Designing a nanobody against ribosomal protein bS16

How can a binder grip a surface where hydrophobic side chains lie among charged and polar ones? It must cover the greasy groups while leaving the polar ones either water or a partner. That was the problem at this site on bS16, a protein of the small bacterial ribosomal subunit. All structures and binding outcomes below came from computer predictions, and none was measured experimentally.

Target sequence: MMLAIRLMRMGAKKRPSYRIVVKEKLSKRDGACLENLGFYNPTRNPAELRLDGERAQYWLERGAQPTETVRRLIKVNQKTQAHEATDAAAADETITPASA

Starting nanobody: EVQLVESGGGVVQPGGSLRLSCAASGFDFSYYQMYWYRQAAGIERELIASIDFLGFTQYVKSVKGRFTISRDNSENTMYLQMNSLRAEDTGLYYCAKDKSDIPVRTGPGGPLKLYWGQGTLVTVSS

Predicted starting complex, target first:
């Protein structure tokens, strides 16, 4: 079984949005998905990405082949999660008030 | 240090064309959304076009169909092809990049805070 991780276009012609899905590579485009990993909405400013990185990694380890676009989305998601984790840790540090 | 340098502005007649460039440095250009803004005299800067890191584009109504934003990640350069220029397109054109270190948003965010270039002047007159 050859699996792919690819975008599935949703939304209107003027407002495209995309699901990020795991499918059998040779199945029809509107066929059953094995899993929905999230979405990419390029019509937001800035564009919005929701991607379940742990589930993406699970399928990658099982040989699912991401399209080049999905590969870049996975990489950008990792960069974004790392920045958010750093920001959260810094915010926790600054929540403790300095003595008056 | 983030640097954005616009070029390609000039004087053209109505109906003419110009191609603007924005040379970017100081960040990993290929992973960030980029923007074109313009400013006419006495008016606030307005967003006119954006392009995300995958190449998806958006335009405001006043330029849609006439302007085309593009990027060349290998040259760290963004472009704006402007066709069918009108007098109301006259203004200073800026490229912009989000000040956030986050390449994409993972939820609703507040207003953009931007790095700006110096601007390039476009004048459309008879």
């Amino acid at each position: 079984m050859m699996l792919a991780i690819r975008l599935m276009r949703m939304g209107a012609k003027k407002r495209p949005s995309y699901r990020i899905v795991v499918k059998e590579k040779l199945s029809k485009r509107d066929g059953a998905c094995l899993e929905n990993l999230g979405f990419y909405n390029p019509t937001r400013n800035p564009a919005e990405l929701r991607l379940d990185g742990e589930r993406a990694q699970y399928w990658l380890e099982r040989g699912a082949q991401p399209t080049e676009t999905v590969r870049r989305l996975i990489k950008v998601n990792q960069k974004t999660q790392a920045h958010e984790a750093t920001d959260a840790a810094a915010a926790d540090e600054t929540i403790t008030p300095a003595s008056a | 240090e983030v640097q954005l340098v616009e070029s390609g502005g000039g004087v053209v007649q109505p109906g003419g064309s110009l191609r603007l460039s924005c040379a970017a440095s100081g960040f990993d250009f290929s992973y960030y959304q980029m923007y074109w803004y313009r400013q006419a005299a006495g008016i606030e800067r307005e967003l006119i076009a954006s392009i995300d890191f995958l190449g998806f584009t958006q335009y405001v109504k006043s330029v849609k169909g006439r302007f085309t934003i593009s990027r060349d990640n290998s040259e760290n350069t963004m472009y704006l092809q402007m066709n069918s220029l009108r007098a109301e397109d006259t203004g200073l054109y800026y490229c912009a990049k989000d000040k956030s270190d986050i390449p994409v948003r993972t939820g609703p965010g507040g207003p953009l805070k931007l790095y700006w270039g110096q601007g390039t002047l476009v004048t459309v007159s008879s």

Residues are numbered sequentially along each chain, not by an antibody scheme. Each variant was made from the baseline, the best design up to that point, and compared with it. Mutated residues always belong to the binder, whose binding loops are CDR1, CDR2 and CDR3.

1. Phe53Arg + Leu112Phe changed a CDR2 ring lying against the target's Tyr40, Arg72, Leu73 and Val76, and a CDR3 leucine touching its Pro46. The pair was predicted to be severely damaging, and no reliable binding geometry emerged. A positive charge among hydrophobic groups and beside Arg72 was plausibly costly, although the larger residue at 112 may have contributed.

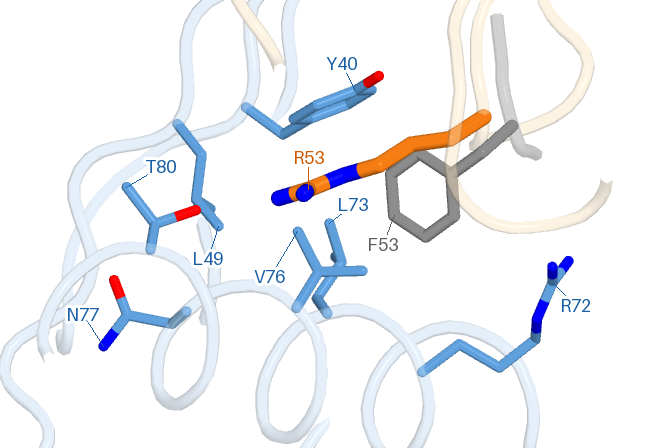
Phe53Arg overlaid on the baseline pose, with the old side chain gray, the new one orange, and target residues including Tyr40, Arg72 and Leu73 blue. Dashes in these pictures mark polar contacts in a single prediction; the text counts only contacts that most of the models share.

2. Leu54Tyr + Ile102Tyr replaced a CDR2 leucine contacting the target's Tyr40, Thr69, Arg72 and Leu73, and a CDR3 isoleucine against its Thr80 and Glu84. This variant came out far behind in the prediction. Its placement was uncertain, but either aromatic ring may have been too bulky.

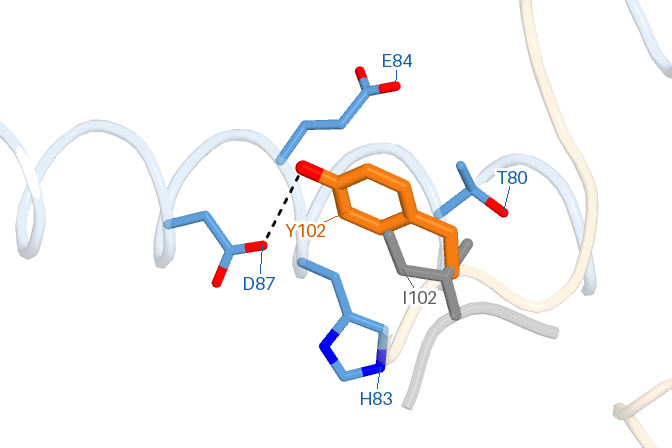
Ile102Tyr beside target Thr80, His83, Glu84 and Asp87.

3. Gln58Trp + Ile102Tyr combined the same mutation at 102 with replacement of a CDR2 glutamine that touched target Thr43 and hydrogen-bonded to the Arg44 backbone. The combination was predicted to be damaging, and its contacts could not be trusted. Suspicion fell on the recurring Tyr102, though it was never tested alone.

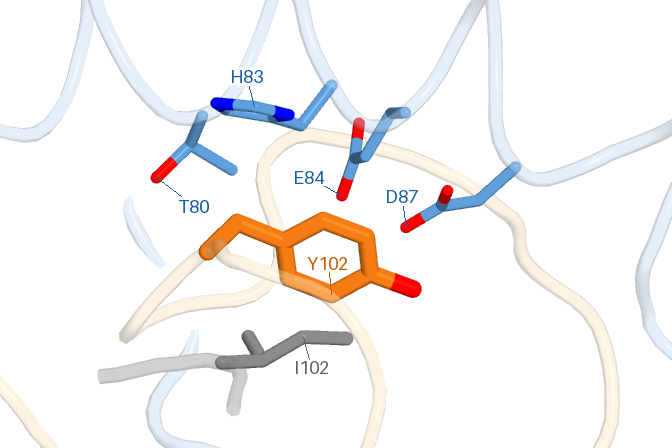
Ile102Tyr with target Thr80, His83 and Glu84.

4. Phe53Ile + Thr106Ile altered the ring against target Leu73 and Val76, and a CDR3 threonine that touched target Thr80 and hydrogen-bonded to Glu84 and, through its backbone, Arg50. The prediction put this variant far behind, without a dependable complex. Isoleucine offers neither a broad ring nor a hydroxyl, and either loss could have mattered.

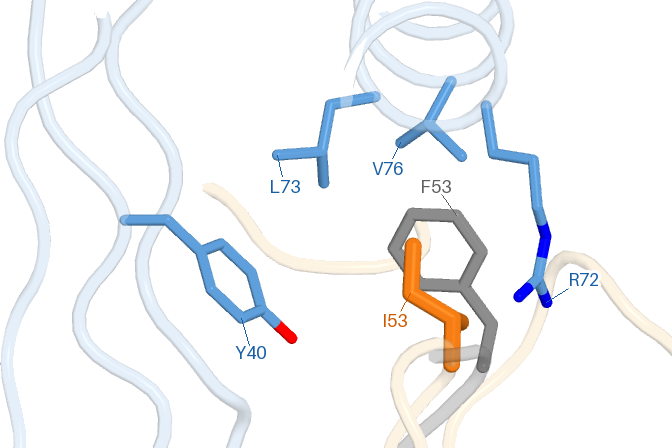
Phe53Ile among target Tyr40, Arg72, Leu73 and Val76.

5. Tyr31Leu + Gln58Ile changed the glutamine beside target Thr43 and a CDR1 tyrosine that lay along target Lys75, Val76 and Lys79, hydrogen-bonding to Lys75. The pair was predicted to be tolerated, with no real gain, so the baseline stayed. Both positions kept their packing but lost their hydrogen bonds, and binder Ser30 lost its backbone bond to target Arg72. Those bonds may have added little, as often happens where water competes.

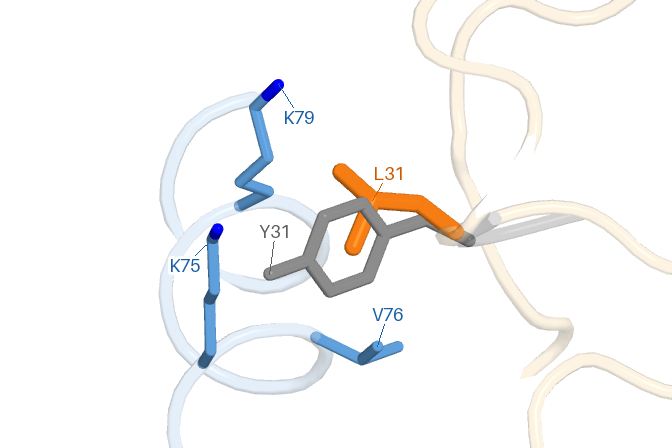
Tyr31Leu beside target Lys75, Val76 and Lys79.

6. Gln33Leu + Asp98Val replaced a CDR1 glutamine that rested on target Pro46 and hydrogen-bonded to Asn45 and the Ala47 backbone, plus a CDR3 aspartate that only grazed Pro46. The mutations were predicted to be highly damaging. No trustworthy arrangement was found. Leucine cannot reproduce the amide's bonds, a plausible cause, though Val98 might also have disturbed CDR3.

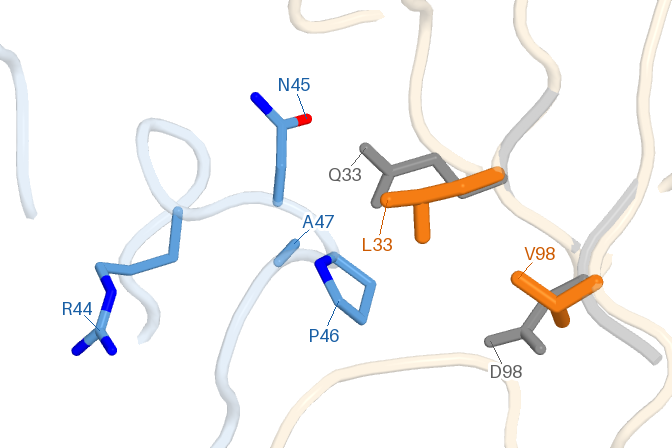
Gln33Leu + Asp98Val overlaid on the baseline pose near target Asn45, Pro46 and Ala47.

7. Tyr31Phe + Gln58Thr removed the hydroxyl bonded to target Lys75 and shortened the residue reaching the target's Arg44 backbone. The variant came out about level in the prediction and was not kept. Phe31 preserved the packing, while Thr58 only brushed target Pro42. Binder Tyr32 gained contact with target Lys79, and some contacts with Arg72 and Thr80 disappeared. Again, the original hydrogen bonds at 31 and 58 seemed dispensable.

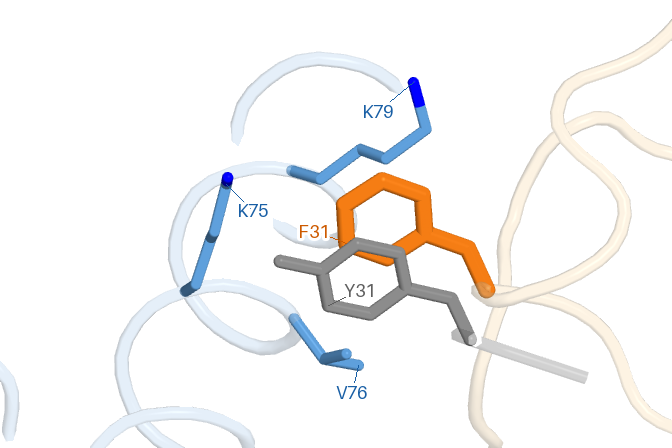
Tyr31Phe alongside target Lys75, Val76 and Lys79.

8. Asp52Phe + Thr106Glu changed a CDR2 aspartate hydrogen-bonded to target Tyr40 and the threonine bonded to target Glu84. This design fell far behind in the prediction and could not be placed with confidence. Phenylalanine would add bulk while removing a hydrogen-bond acceptor, and glutamate might repel Glu84, so either could have been responsible.

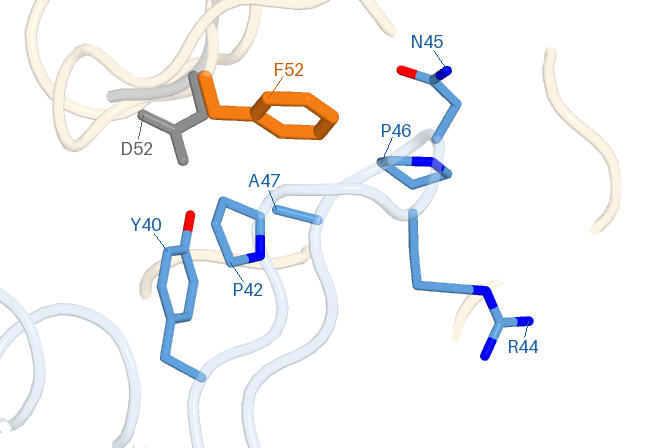
Asp52Phe overlaid on the baseline pose near target Tyr40, Pro42 and Ala47.

9. Gln58Glu + Arg105Leu altered the glutamine beside target Thr43 and a CDR3 arginine that leaned on target Pro46 while pairing, backbone to backbone, with Ala47 and Leu49. Together they were predicted to be strongly damaging. The modelled complex was too uncertain to explain why, or to assign blame to either mutation.

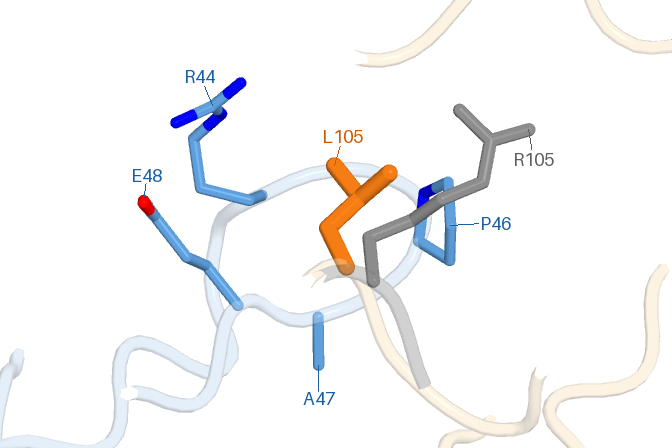
Arg105Leu with target Arg44, Pro46, Ala47 and Glu48.

10. Asp52Tyr + Val104Leu enlarged the aspartate bonded to target Tyr40 and a CDR3 valine nestled against target Leu49 and Val76. In the prediction the variant finished far behind, with no credible placement. Both aromatic replacements at 52 had now accompanied large losses, suggesting limited room, although each had a companion mutation.

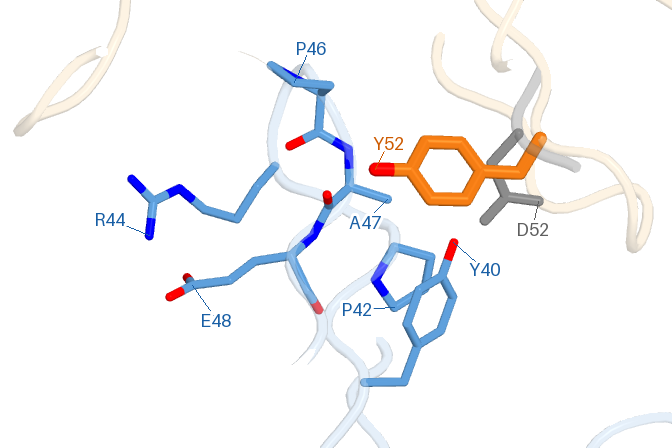
Asp52Tyr overlaid on the baseline pose near target Tyr40, Pro42 and Pro46.

11. Asp101Asn + Leu114Phe changed a CDR3 aspartate that touched target His83 and bonded to it through the backbone, and a CDR3 leucine with no consistent target contact. The pair was predicted to be advantageous and became the baseline. Asn101 still touched His83 but without that bond, Phe114 found no steady partner, and binder Thr106 lost contact with target Thr80. These contacts did not explain the gain.

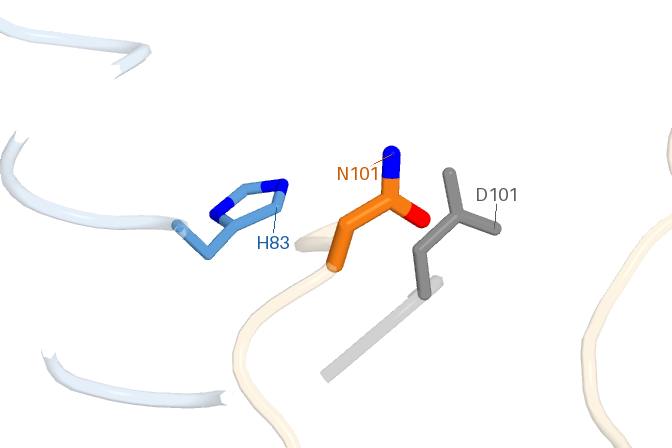
Asp101Asn next to target His83.

12. Tyr35Asp + Leu54Phe replaced a CDR1 tyrosine that touched and hydrogen-bonded to target Asn45, and the leucine among target Tyr40, Thr69, Arg72 and Leu73. Against the new baseline, they were predicted to be very damaging. The geometry was unreliable. A ring at 54 may again have crowded the site, or the short aspartate may have failed to reach Asn45.

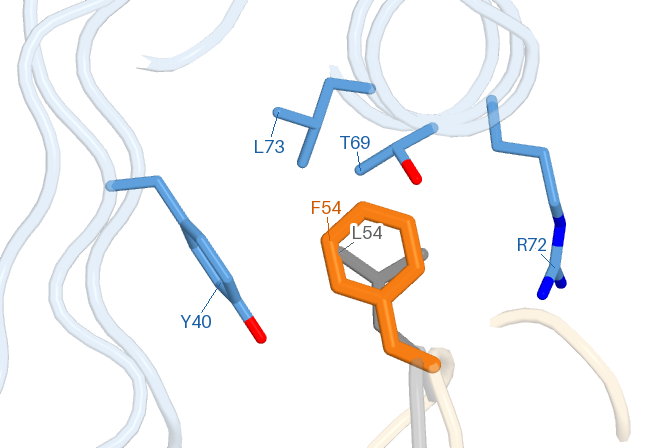
Leu54Phe among target Tyr40, Thr69, Arg72 and Leu73.

13. Phe53Ile + Phe56Tyr altered two CDR2 rings, the first then against target Arg72, Leu73 and Val76, the second against target Tyr18, Tyr40 and Pro42. The variant came out behind in the prediction. Ile53 kept a backbone bond to Arg72 but packed only against Val76, while Tyr56 lay against target Pro16, Pro42 and Thr43. Poorer coverage of the target helix was a likely cost, though the two effects were not separated.

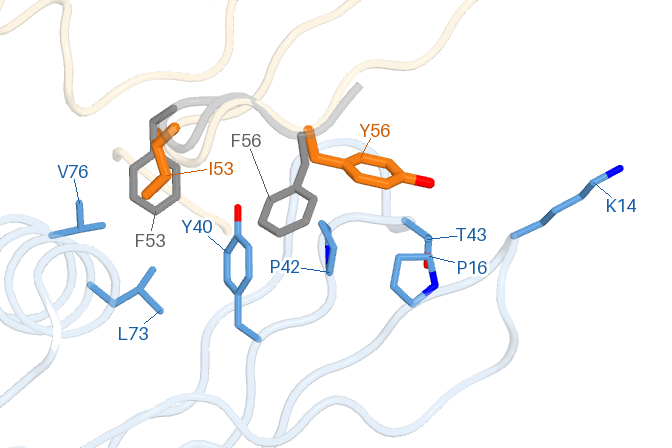
Phe53Ile + Phe56Tyr with target Pro16, Tyr40, Pro42, Leu73 and Val76.

14. Leu54Ile + Gly109Asp reshaped the leucine touching target Tyr40, Thr69, Arg72 and Leu73, and added charge at a CDR3 glycine with no stable target contact. This variant came out ahead in the prediction, and both mutations were carried forward. Asp109 formed a salt bridge with target Arg44, while Ile54 retained only Tyr40 and Arg72. Binder Asp28 and Tyr32 reached target Lys79, and Gln58 bonded to target Asn45, although binder Tyr35 and Phe53 lost hydrogen bonds. The new charge pair was an appealing but unproven explanation.

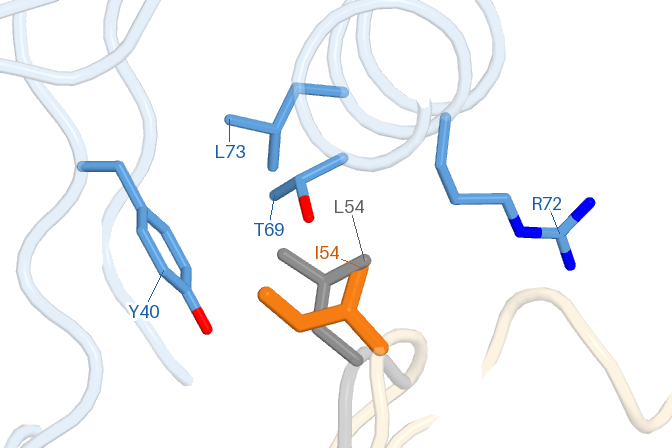
Leu54Ile among target Tyr40, Thr69, Arg72 and Leu73.

15. Tyr35Trp + Phe53Leu enlarged the ring on target Asn45 and removed the one against target Tyr40, Leu73 and Val76. The pair was predicted to be severely damaging. Yet Leu53 kept those neighbours, and Trp35 bonded to Asn45 and reached target Pro46. Elsewhere, binder Gln33 lost its bond to Asn45, and binder Asp28 and Tyr32 left target Lys79. Tryptophan may have disturbed Gln33, or leucine filled its space less well, but the contacts did not fully explain so large a drop.

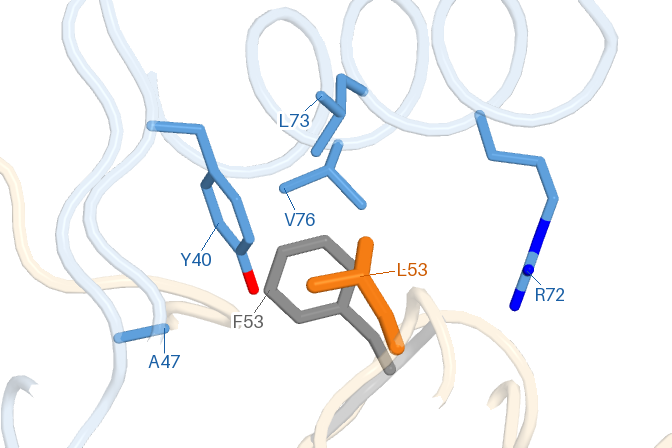
Phe53Leu with target Tyr40, Arg72, Leu73 and Val76.

16. Arg105Leu + Gly110Arg changed a CDR3 glycine lacking a steady partner and the arginine that now touched target Pro46 and Glu48, bonded to the Asn45 backbone and lay near Arg44. The combination was predicted to be advantageous and was adopted. Leu105 kept the backbone pairing with target Ala47 and Leu49 and rested against Arg44, Pro46 and Glu48, while Arg110 only skimmed Pro46. Relief of repulsion from Arg44 may have helped. Arg105Leu had also appeared in variant 9, so its companion mutation or the surrounding sequence evidently mattered.

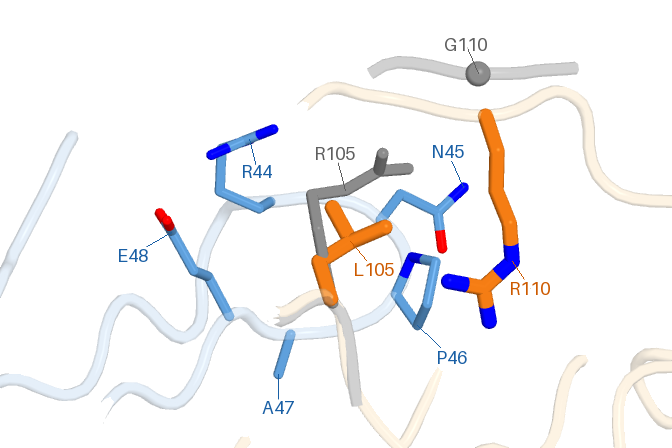
Arg105Leu + Gly110Arg near target Arg44, Pro46 and Glu48.

Variant 16 was the best overall. Carrying Leu54Ile + Asp101Asn + Arg105Leu + Gly109Asp + Gly110Arg + Leu114Phe, it came out far ahead of the starting nanobody in the prediction, with a confidently modelled interface.

Final sequence: EVQLVESGGGVVQPGGSLRLSCAASGFDFSYYQMYWYRQAAGIERELIASIDFIGFTQYVKSVKGRFTISRDNSENTMYLQMNSLRAEDTGLYYCAKDKSNIPVLTGPDRPLKFYWGQGTLVTVSS

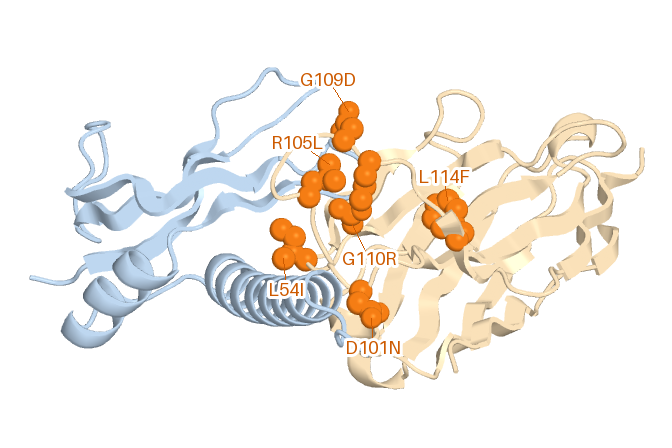
The final complex, with the target pale blue, the binder pale orange and side chains that differ from the start as orange spheres.

Because mutations came in pairs, the preferences of single positions remained inferences. Over the target's Tyr40, Leu73 and Val76, the predictions favored phenylalanine at binder position 53, with an aliphatic residue beside it at 54 and Phe56 on target Pro42. They also favored keeping polar partners: binder Gln33 and Tyr35 for target Asn45, Asp52 for target Tyr40, and Thr106 for target Glu84.

In CDR3, the favored design set Val104 against target Leu49 and paired the backbone at 105 with target Ala47 and Leu49. It met target Arg44 with an acid at 109 and an uncharged leucine at 105. Binder Asn101, Arg110 and Phe114 accompanied gains without clear contact explanations. Position 31 accepted leucine or phenylalanine, and 58 accepted isoleucine or threonine. The predictions argued against replacing Phe53, placing aromatic rings at 52, 54 or 102, putting tryptophan or glutamate at 58, or giving up the original side chains at 33, 35 and 106.